# Designing a minibinder for a YokE-like PH domain

The target is a YokE-like PH domain-containing protein from Brevibacterium.

Target sequence: MRDSTEPASTLLAALSRQREKPAPLSAFKVVIDRFLDKDEVVHLALEGNGWTWVDPLILATDRRVLLLRRGVFGFWSRLDEIAAGDVSGASLKVNMFFGKVIVSSRDGRRIRMGYDAEKHARAFVDSLNRMVSGHDR

Starting binder sequence: MKVYRSEEEALEELLDELERQFEADVEQAAPETGISPETLRAMGAGYRADAEEFLRERREARRQ

Computed backbone of the complex, before any changes:
Amino acid sequence: MRDSTEPASTLLAALSRQREKPAPLSAFKVVIDRFLDKDEVVHLALEGNGWTWVDPLILATDRRVLLLRRGVFGFWSRLDEIAAGDVSGASLKVNMFFGKVIVSSRDGRRIRMGYDAEKHARAFVDSLNRMVSGHDR
Amino acid sequence: MKVYRSEEEALEELLDELERQFEADVEQAAPETGISPETLRAMGAGYRADAEEFLRERREARRQ
């Protein structure tokens, strides 16, 4: 059995796909322990840019798209969430200086997060759109 | 549309958002730590200054 079936393994695997080095458990243990359900599977993760002094993180799981941030005083918080069944799609919006990922709900709500690397943000968006349009995972 | 918005206006909007997020962080931390909001603002002032510098540097790199 591979580590990819455990919640900690799926979050770290998703983060590590977009990192030069493996994502350290110590940095994300709070997310695993306090913000993910016990059997929740993380399919995609995207770390945001430093437009704020904080660490925004967007996750697409088998249950939801979840926007988190780690504030300047070290506390993680959940900013927004769209149930997986309500996600209508994702896109990029780029101005001359900055880009954001936008995840849209069927009821018109949107989750927005600034990204740092366009190639990573594009991969997240493309993968999420494939999941939304497909009936299989 | 964003096409007519100046670079200064875009930076000002980001700095305003930074201020709102910082205040939200203070509000979250105060009950968790027992530290007054005034003291938390003082503790976080260096991070705020660093974030402002980062945004201004990103803008400067864009202008070359």

All structures and binding outcomes here are predictions from computer models, not measurements.

## Mutant 1

If we introduce p.Glu7Val and p.Tyr47Trp, should we expect the binder to improve?

No, expect no meaningful change. In the first helix, Val7 packs on target Met96 and Phe97, where glutamate only grazed Phe97. In the second, Trp47 loses tyrosine's contact with target Val72. Gain and loss may cancel, and the starting design remains the parent sequence.

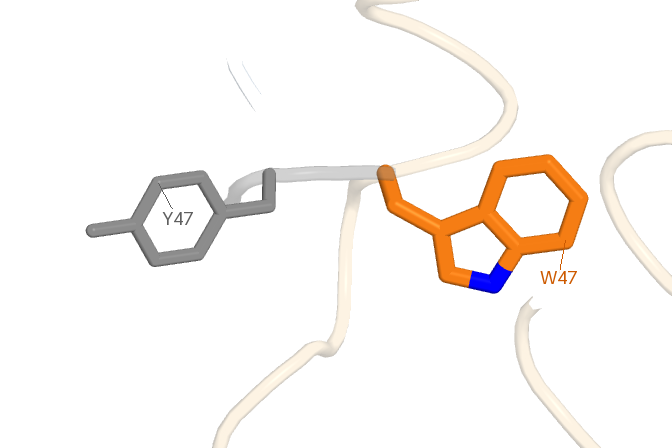
p.Tyr47Trp, with the old binder overlaid on the new pose: old side chain gray, new one orange, and no target residue (blue elsewhere) near enough to draw. Dashes in these pictures mark polar contacts in a single prediction; the description keeps to bonds found in a majority of the models.

## Mutant 2

Is the mutant with p.Ala10Glu and p.Arg62Ala predicted to bind more strongly?

Yes, it appears to. Ala10 had no lasting contact, whereas the longer, polar Glu10 hydrogen-bonds to target Asn95 and packs on Phe97. Ala62 rests on target Met96, where arginine lay against Phe97. The new hydrogen bond is a plausible cause, though the mutations are not tested separately. Both enter the parent sequence.

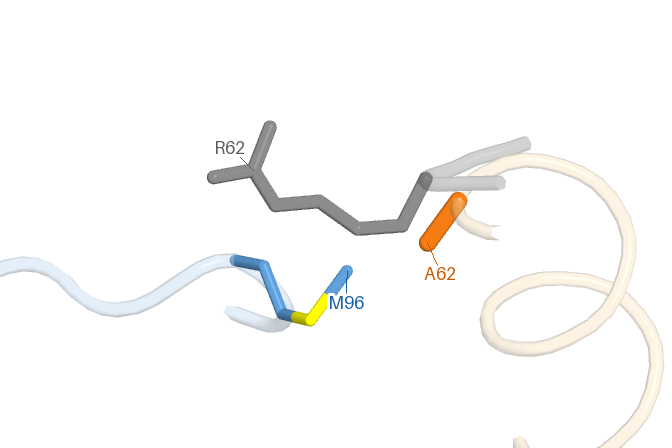
p.Arg62Ala beside target Met96, with the old binder overlaid on the new pose.

## Mutant 3

Do p.Glu10Ala and p.Ala51Leu undermine what the parent sequence does well?

Yes, predicted binding weakens. Ala10 still touches target Phe97 but cannot hydrogen-bond to Asn95, and binder Leu14 loses Phe97. Binder Leu51 packs on target Trp51 and Trp53, where alanine only brushed that loop. The extra packing may not repay the lost bond, and neither mutation is kept.

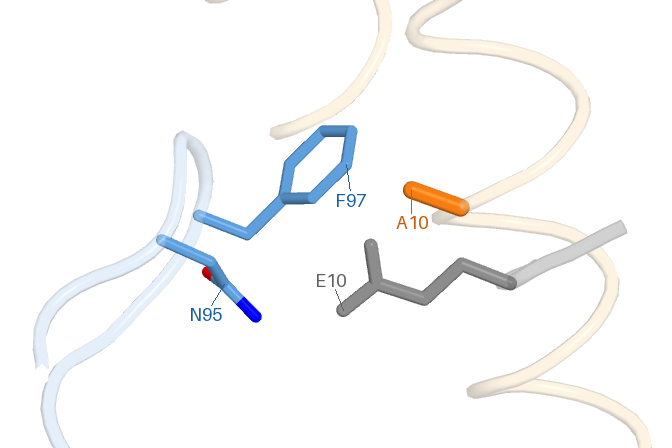
p.Glu10Ala with target Asn95 and Phe97.

## Mutant 4

Good or bad for predicted binding: p.Leu14Asn with p.Ala49Arg?

Neither. Leu14 packed on target Phe97 and Phe98, while the polar Asn14 only skims Phe97. Position 49 makes no stable contact either way, and binder Ala51 picks up target Trp53. Leucine's hydrophobic packing seems dispensable here. The parent sequence is unchanged.

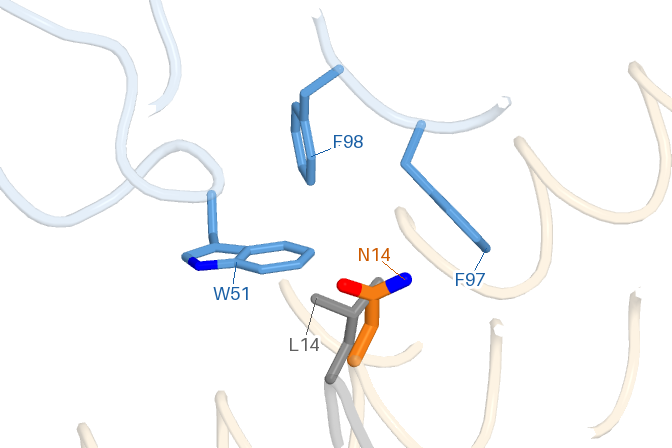
p.Leu14Asn with target Trp51, Phe97 and Phe98.

## Mutant 5

Should we expect an improvement from p.Glu7Val, p.Leu14Asn and p.Glu19Arg?

No, expect about the same binding. Val7 adds target Phe97 to the existing Met96 contact, and Glu10 gains packing on target Asn95, but Asn14 loosens the hold on Phe97 and Phe98. Position 19 engages the target with neither charge. The small shifts may balance, and the parent sequence stays.

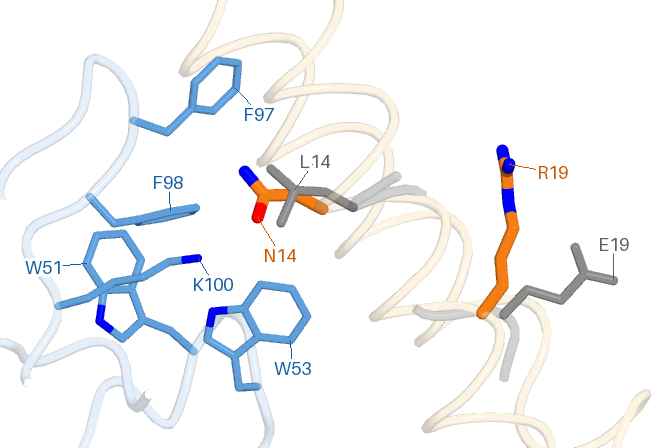
p.Leu14Asn and p.Glu19Arg with target Trp51, Trp53, Phe97, Phe98 and Lys100.

## Mutant 6

Is the mutant with p.Ala29Val, p.Gly46Ala and p.Asp50Asn predicted to bind more strongly?

No, it appears far weaker, and no reliable complex emerges. Of these positions, only Ala29 had steady contacts, with target Phe73 and Phe75. Branched valine may crowd those rings, although the other mutations could disturb the binder's fold. All are discarded.

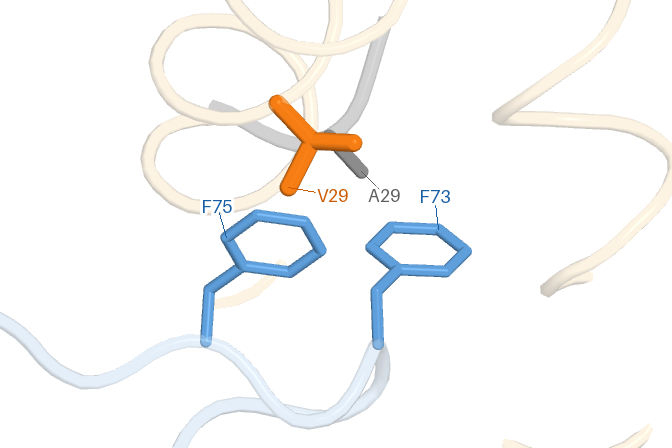
p.Ala29Val with target Phe73 and Phe75.

## Mutant 7

Do p.Asp25Pro, p.Tyr47Asp and p.Leu55Val undermine the parent sequence?

Yes, predicted binding falls sharply, and the binder's placement is uncertain. Asp25 formed a salt bridge with target Arg69, hydrogen-bonded to the Val72 backbone and packed along Gly71 to Phe73. Proline lacks its charge and tends to break helices. Aspartate puts a charge where Tyr47 met the hydrophobic target residues Trp53, Val54 and Val72, while Leu55 had only glancing contacts. Either of the first two mutations could be responsible, and nothing is kept.

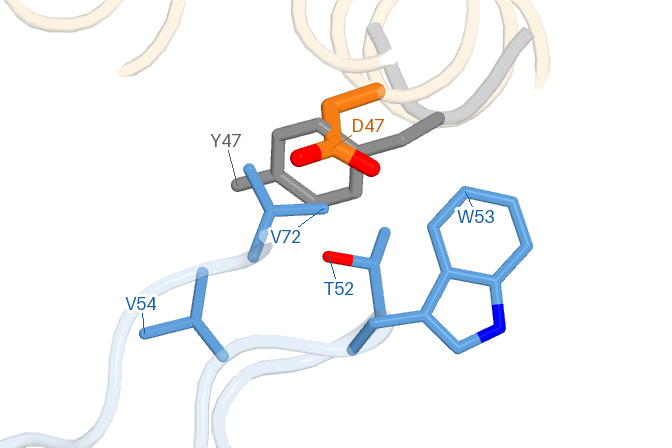
p.Tyr47Asp, overlaid on the earlier pose, with target Thr52, Trp53, Val54 and Val72.

## Mutant 8

Good or bad for predicted binding: p.Glu10Met, p.Leu40Ile and p.Arg58Tyr?

Very bad, with no dependable pose. Methionine lacks the carboxylate with which Glu10 bonded to target Asn95. Tyrosine may not reproduce Arg58's hydrogen bond to the target Phe97 backbone, and isoleucine reshapes the side chain that met target Phe73. The blame cannot be divided, and the parent sequence stands.

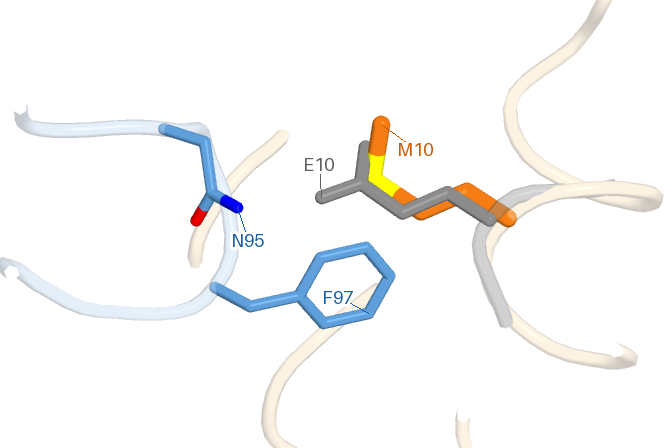
p.Glu10Met, overlaid on the earlier pose, with target Asn95 and Phe97.

## Mutant 9

If we introduce p.Asp25Phe, p.Leu40Tyr and p.Gly46Phe, should we expect the binder to improve?

No, expect a steep decline, with no trustworthy binding arrangement. Phe25 cannot form aspartate's salt bridge to target Arg69 or its backbone hydrogen bond. Tyr40 adds bulk where leucine met target Phe73, and Phe46 places a ring where glycine had no steady contact. Lost polar bonds and crowding may both contribute. The mutant is dropped.

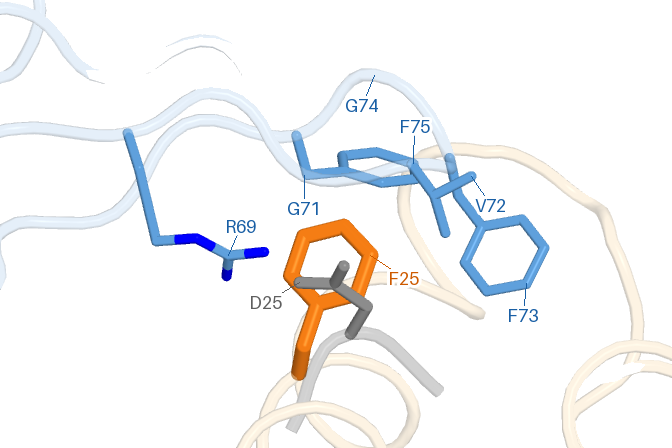
p.Asp25Phe, overlaid on the earlier pose, with target Arg69 and Gly71 through Phe75.

## Mutant 10

Is the mutant with p.Gln21Lys, p.Asp25Glu and p.Ala51Met predicted to bind more strongly?

No, it appears much weaker, and its position on the target is unresolved. Gln21 lay against target Arg69, which could repel lysine. Glu25 keeps the negative charge but may be too long for aspartate's bonding geometry. Met51 enlarges a binder residue that only grazed target Trp51 and Thr52. None is carried forward.

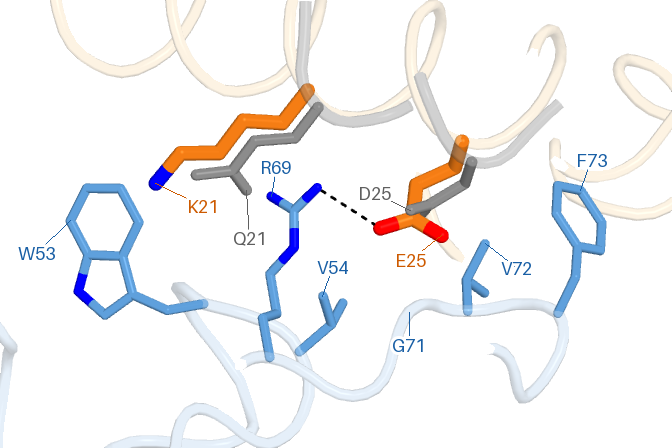
p.Asp25Glu and p.Gln21Lys with target Trp53, Val54, Arg69 and Gly71 through Phe73.

## Mutant 11

Do p.Asp25Asn, p.Val26Asp and p.Leu40Met undermine the parent sequence?

Yes, severely in the prediction, which yields no convincing complex. Asn25 has aspartate's size without the charge that paired with target Arg69. Val26 and Leu40 both packed on target Phe73, a ring that probably suits charged Asp26 poorly, whatever the flexible Met40 does. The parent sequence is retained.

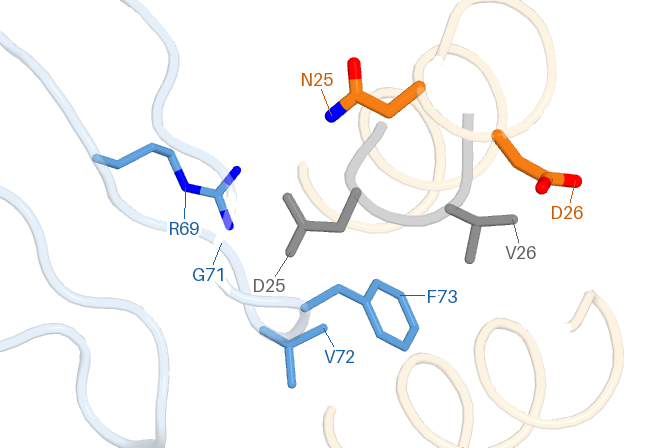
p.Asp25Asn and p.Val26Asp, overlaid on the earlier pose, with target Arg69 and Gly71 through Phe73.

## Mutant 12

Good or bad for predicted binding: p.Glu7Val, p.Leu14Asn and p.Gln21Phe?

Good. Gln21 touched only target Arg69, whereas Phe21 also reaches Trp53 and Leu79. An aromatic ring suits these hydrophobic neighbors and can lie against arginine's flat, charged end. Val7 has no steady contact here, and Asn14 shifts to target Thr52. Binder Glu17 gains a hydrogen bond to target Trp53, and Leu55 meets target Thr52.

The first two mutations brought no gain alongside p.Glu19Arg in mutant 5, so Phe21 is the likeliest cause. All three join the parent sequence.

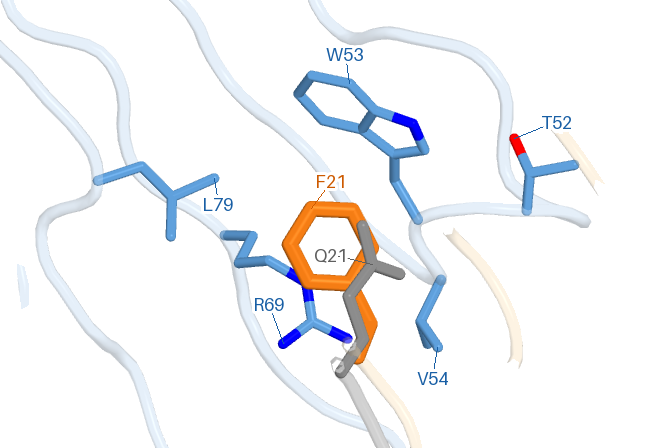
p.Gln21Phe with target Thr52, Trp53, Val54, Arg69 and Leu79.

## Mutant 13

Should we expect an improvement from p.Arg5Met, p.Val26Ala and p.Ala62Thr?

No, expect a large decline, with the pose in doubt. Neither Arg5, in a binder loop, nor Ala62 held a steady contact. Val26 packed on target Phe73, so shrinking it may leave that ring less well covered, though this mutation is not isolated. The parent sequence stays.

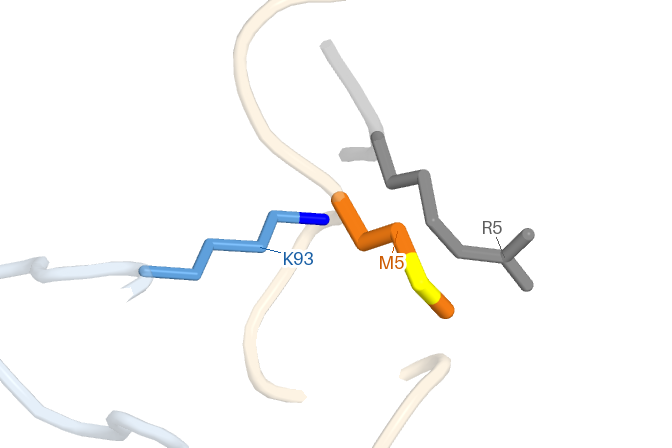
p.Arg5Met, overlaid on the earlier pose, with target Lys93.

## Mutant 14

Is the mutant with p.Tyr47Trp, p.Phe54Arg and p.Ala62Leu predicted to bind more strongly?

Yes, it appears stronger. Leu62 reaches the hydrophobic target residues Met96 and Phe97, which alanine did not hold, and Glu10 gains a hydrogen bond to the Phe97 backbone. Binder Arg54 lies on target Trp51 as phenylalanine did, possibly adding a cation–π attraction. Trp47 keeps target Val54 and Val72 but gives up tyrosine's packing on Trp51 and its backbone hydrogen bonds to Gly50 and Trp51. No single mutation can be credited, and all enter the parent sequence.

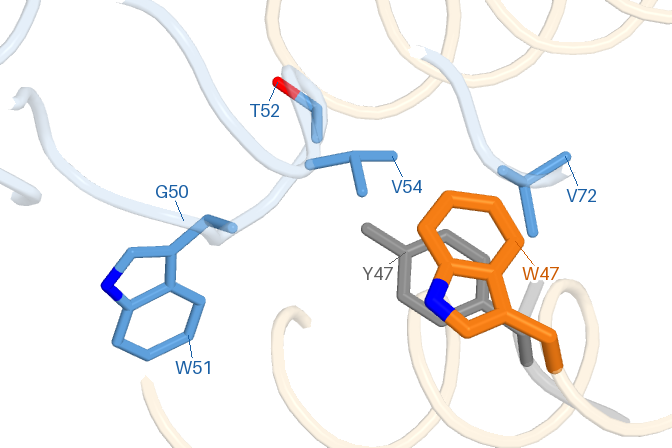
p.Tyr47Trp with target Gly50, Trp51, Thr52, Val54 and Val72.

## Mutant 15

Do p.Arg5Lys and p.Glu17Gln undermine the parent sequence?

Yes, predicted binding drops greatly. Glu17 hydrogen-bonded to target Thr52 and Trp53, but Gln17 holds neither, perhaps because a neutral amide accepts hydrogen bonds less strongly. Binder Glu10 also loses its bond to the target Phe97 backbone. Arg5 sat near the like-charged target Lys93, while Lys5 just brushes Met96. The lost bonds are the likelier cause, and both mutations are rejected.

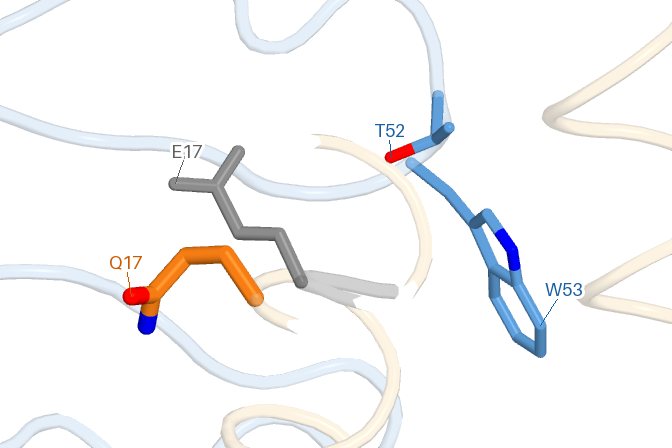
p.Glu17Gln with target Thr52 and Trp53.

## Mutant 16

Good or bad for predicted binding: p.Glu10Gln with p.Asp25Val?

Very bad, and the binder cannot be placed reliably. Glu10 bonded to the backbone of target Met96 and Phe97, which glutamine may do less well. Valine can make neither of Asp25's polar links to target Arg69 and Val72. Either loss could matter, and the parent sequence is unchanged.

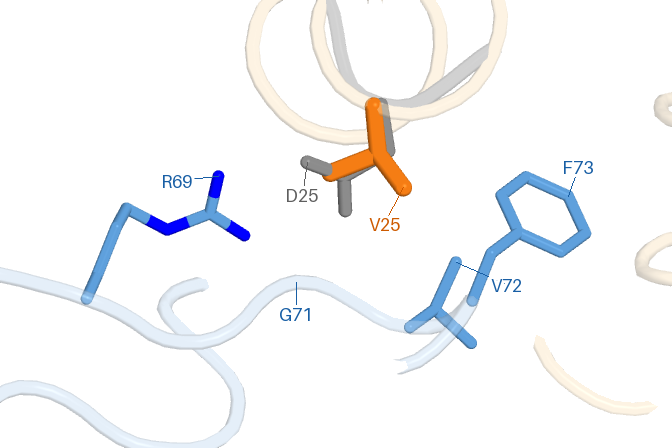
p.Asp25Val, overlaid on the earlier pose, with target Arg69 and Gly71 through Phe73.

## Mutant 17

If we introduce p.Leu18Met, p.Ala29Lys and p.Arg54Lys, should we expect the binder to improve?

No, expect a large decline. Met18 keeps target Thr52, and Lys29 still touches target Phe73 and Phe75, but binder Gln28 loses its hydrogen bond to the target Trp76 backbone. Lys54 only grazes the target Trp51 ring that arginine lay against. The binder's N-terminus gains contacts with target Lys93 and Asn95. Crowding at position 29 may contribute, but the contacts do not fully explain the drop. Nothing is kept.

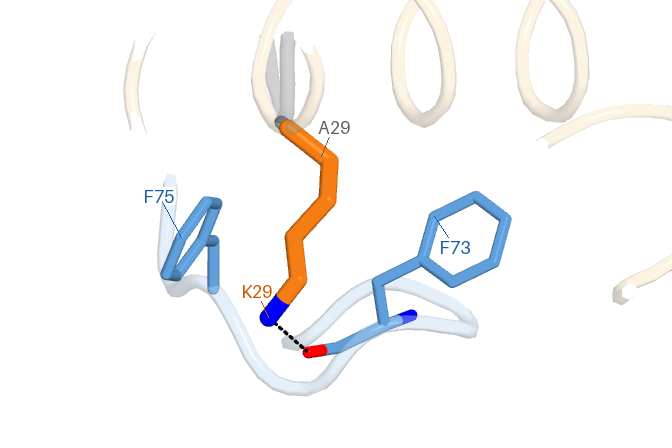
p.Ala29Lys with target Phe73 and Phe75.

## What this target wants

The best design is mutant 14, predicted to bind far better than the start. Relative to the starting binder, it carries p.Glu7Val, p.Ala10Glu, p.Leu14Asn, p.Gln21Phe, p.Tyr47Trp, p.Phe54Arg and p.Arg62Leu.

Final binder sequence: MKVYRSVEEELEENLDELERFFEADVEQAAPETGISPETLRAMGAGWRADAEERLRERREALRQ

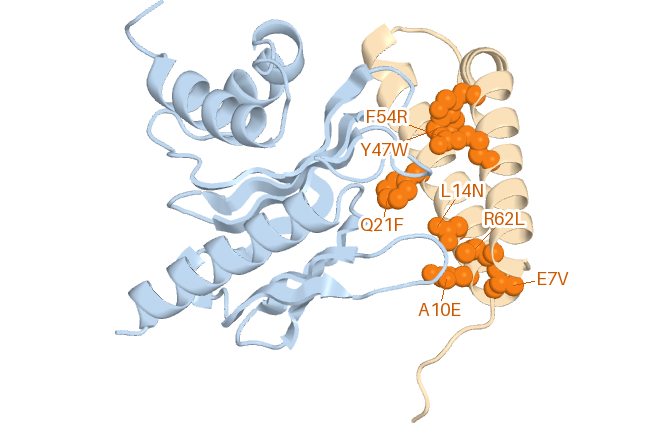
The whole final complex, with the target pale blue, the binder pale orange and side chains that differ from the start as orange spheres.

The predictions favor acidic side chains along the binder's first helix: Asp25 for target Arg69 and the Val72 backbone, Glu17 for target Thr52 and Trp53, and Glu10 for the target loop from Asn95 to Phe97.

Around these, they favor aromatic Phe21 against target Trp53, Arg69 and Leu79, with the binder's Val26, Leu40 and small Ala29 covering target Phe73 and Phe75. On the second helix, the preferred combination sets Trp47 against target Val54 and Val72, Arg54 against Trp51, Arg58 against the Phe97 backbone, and Leu62 against Met96 and Phe97. Binder positions 7, 14, 19 and 49 appear more tolerant.

The predictions argue against replacing the three acidic residues, even with close relatives, enlarging Ala29, or altering Val26 or Leu40. Because every mutant combines several mutations, these preferences remain inferences from the overall pattern.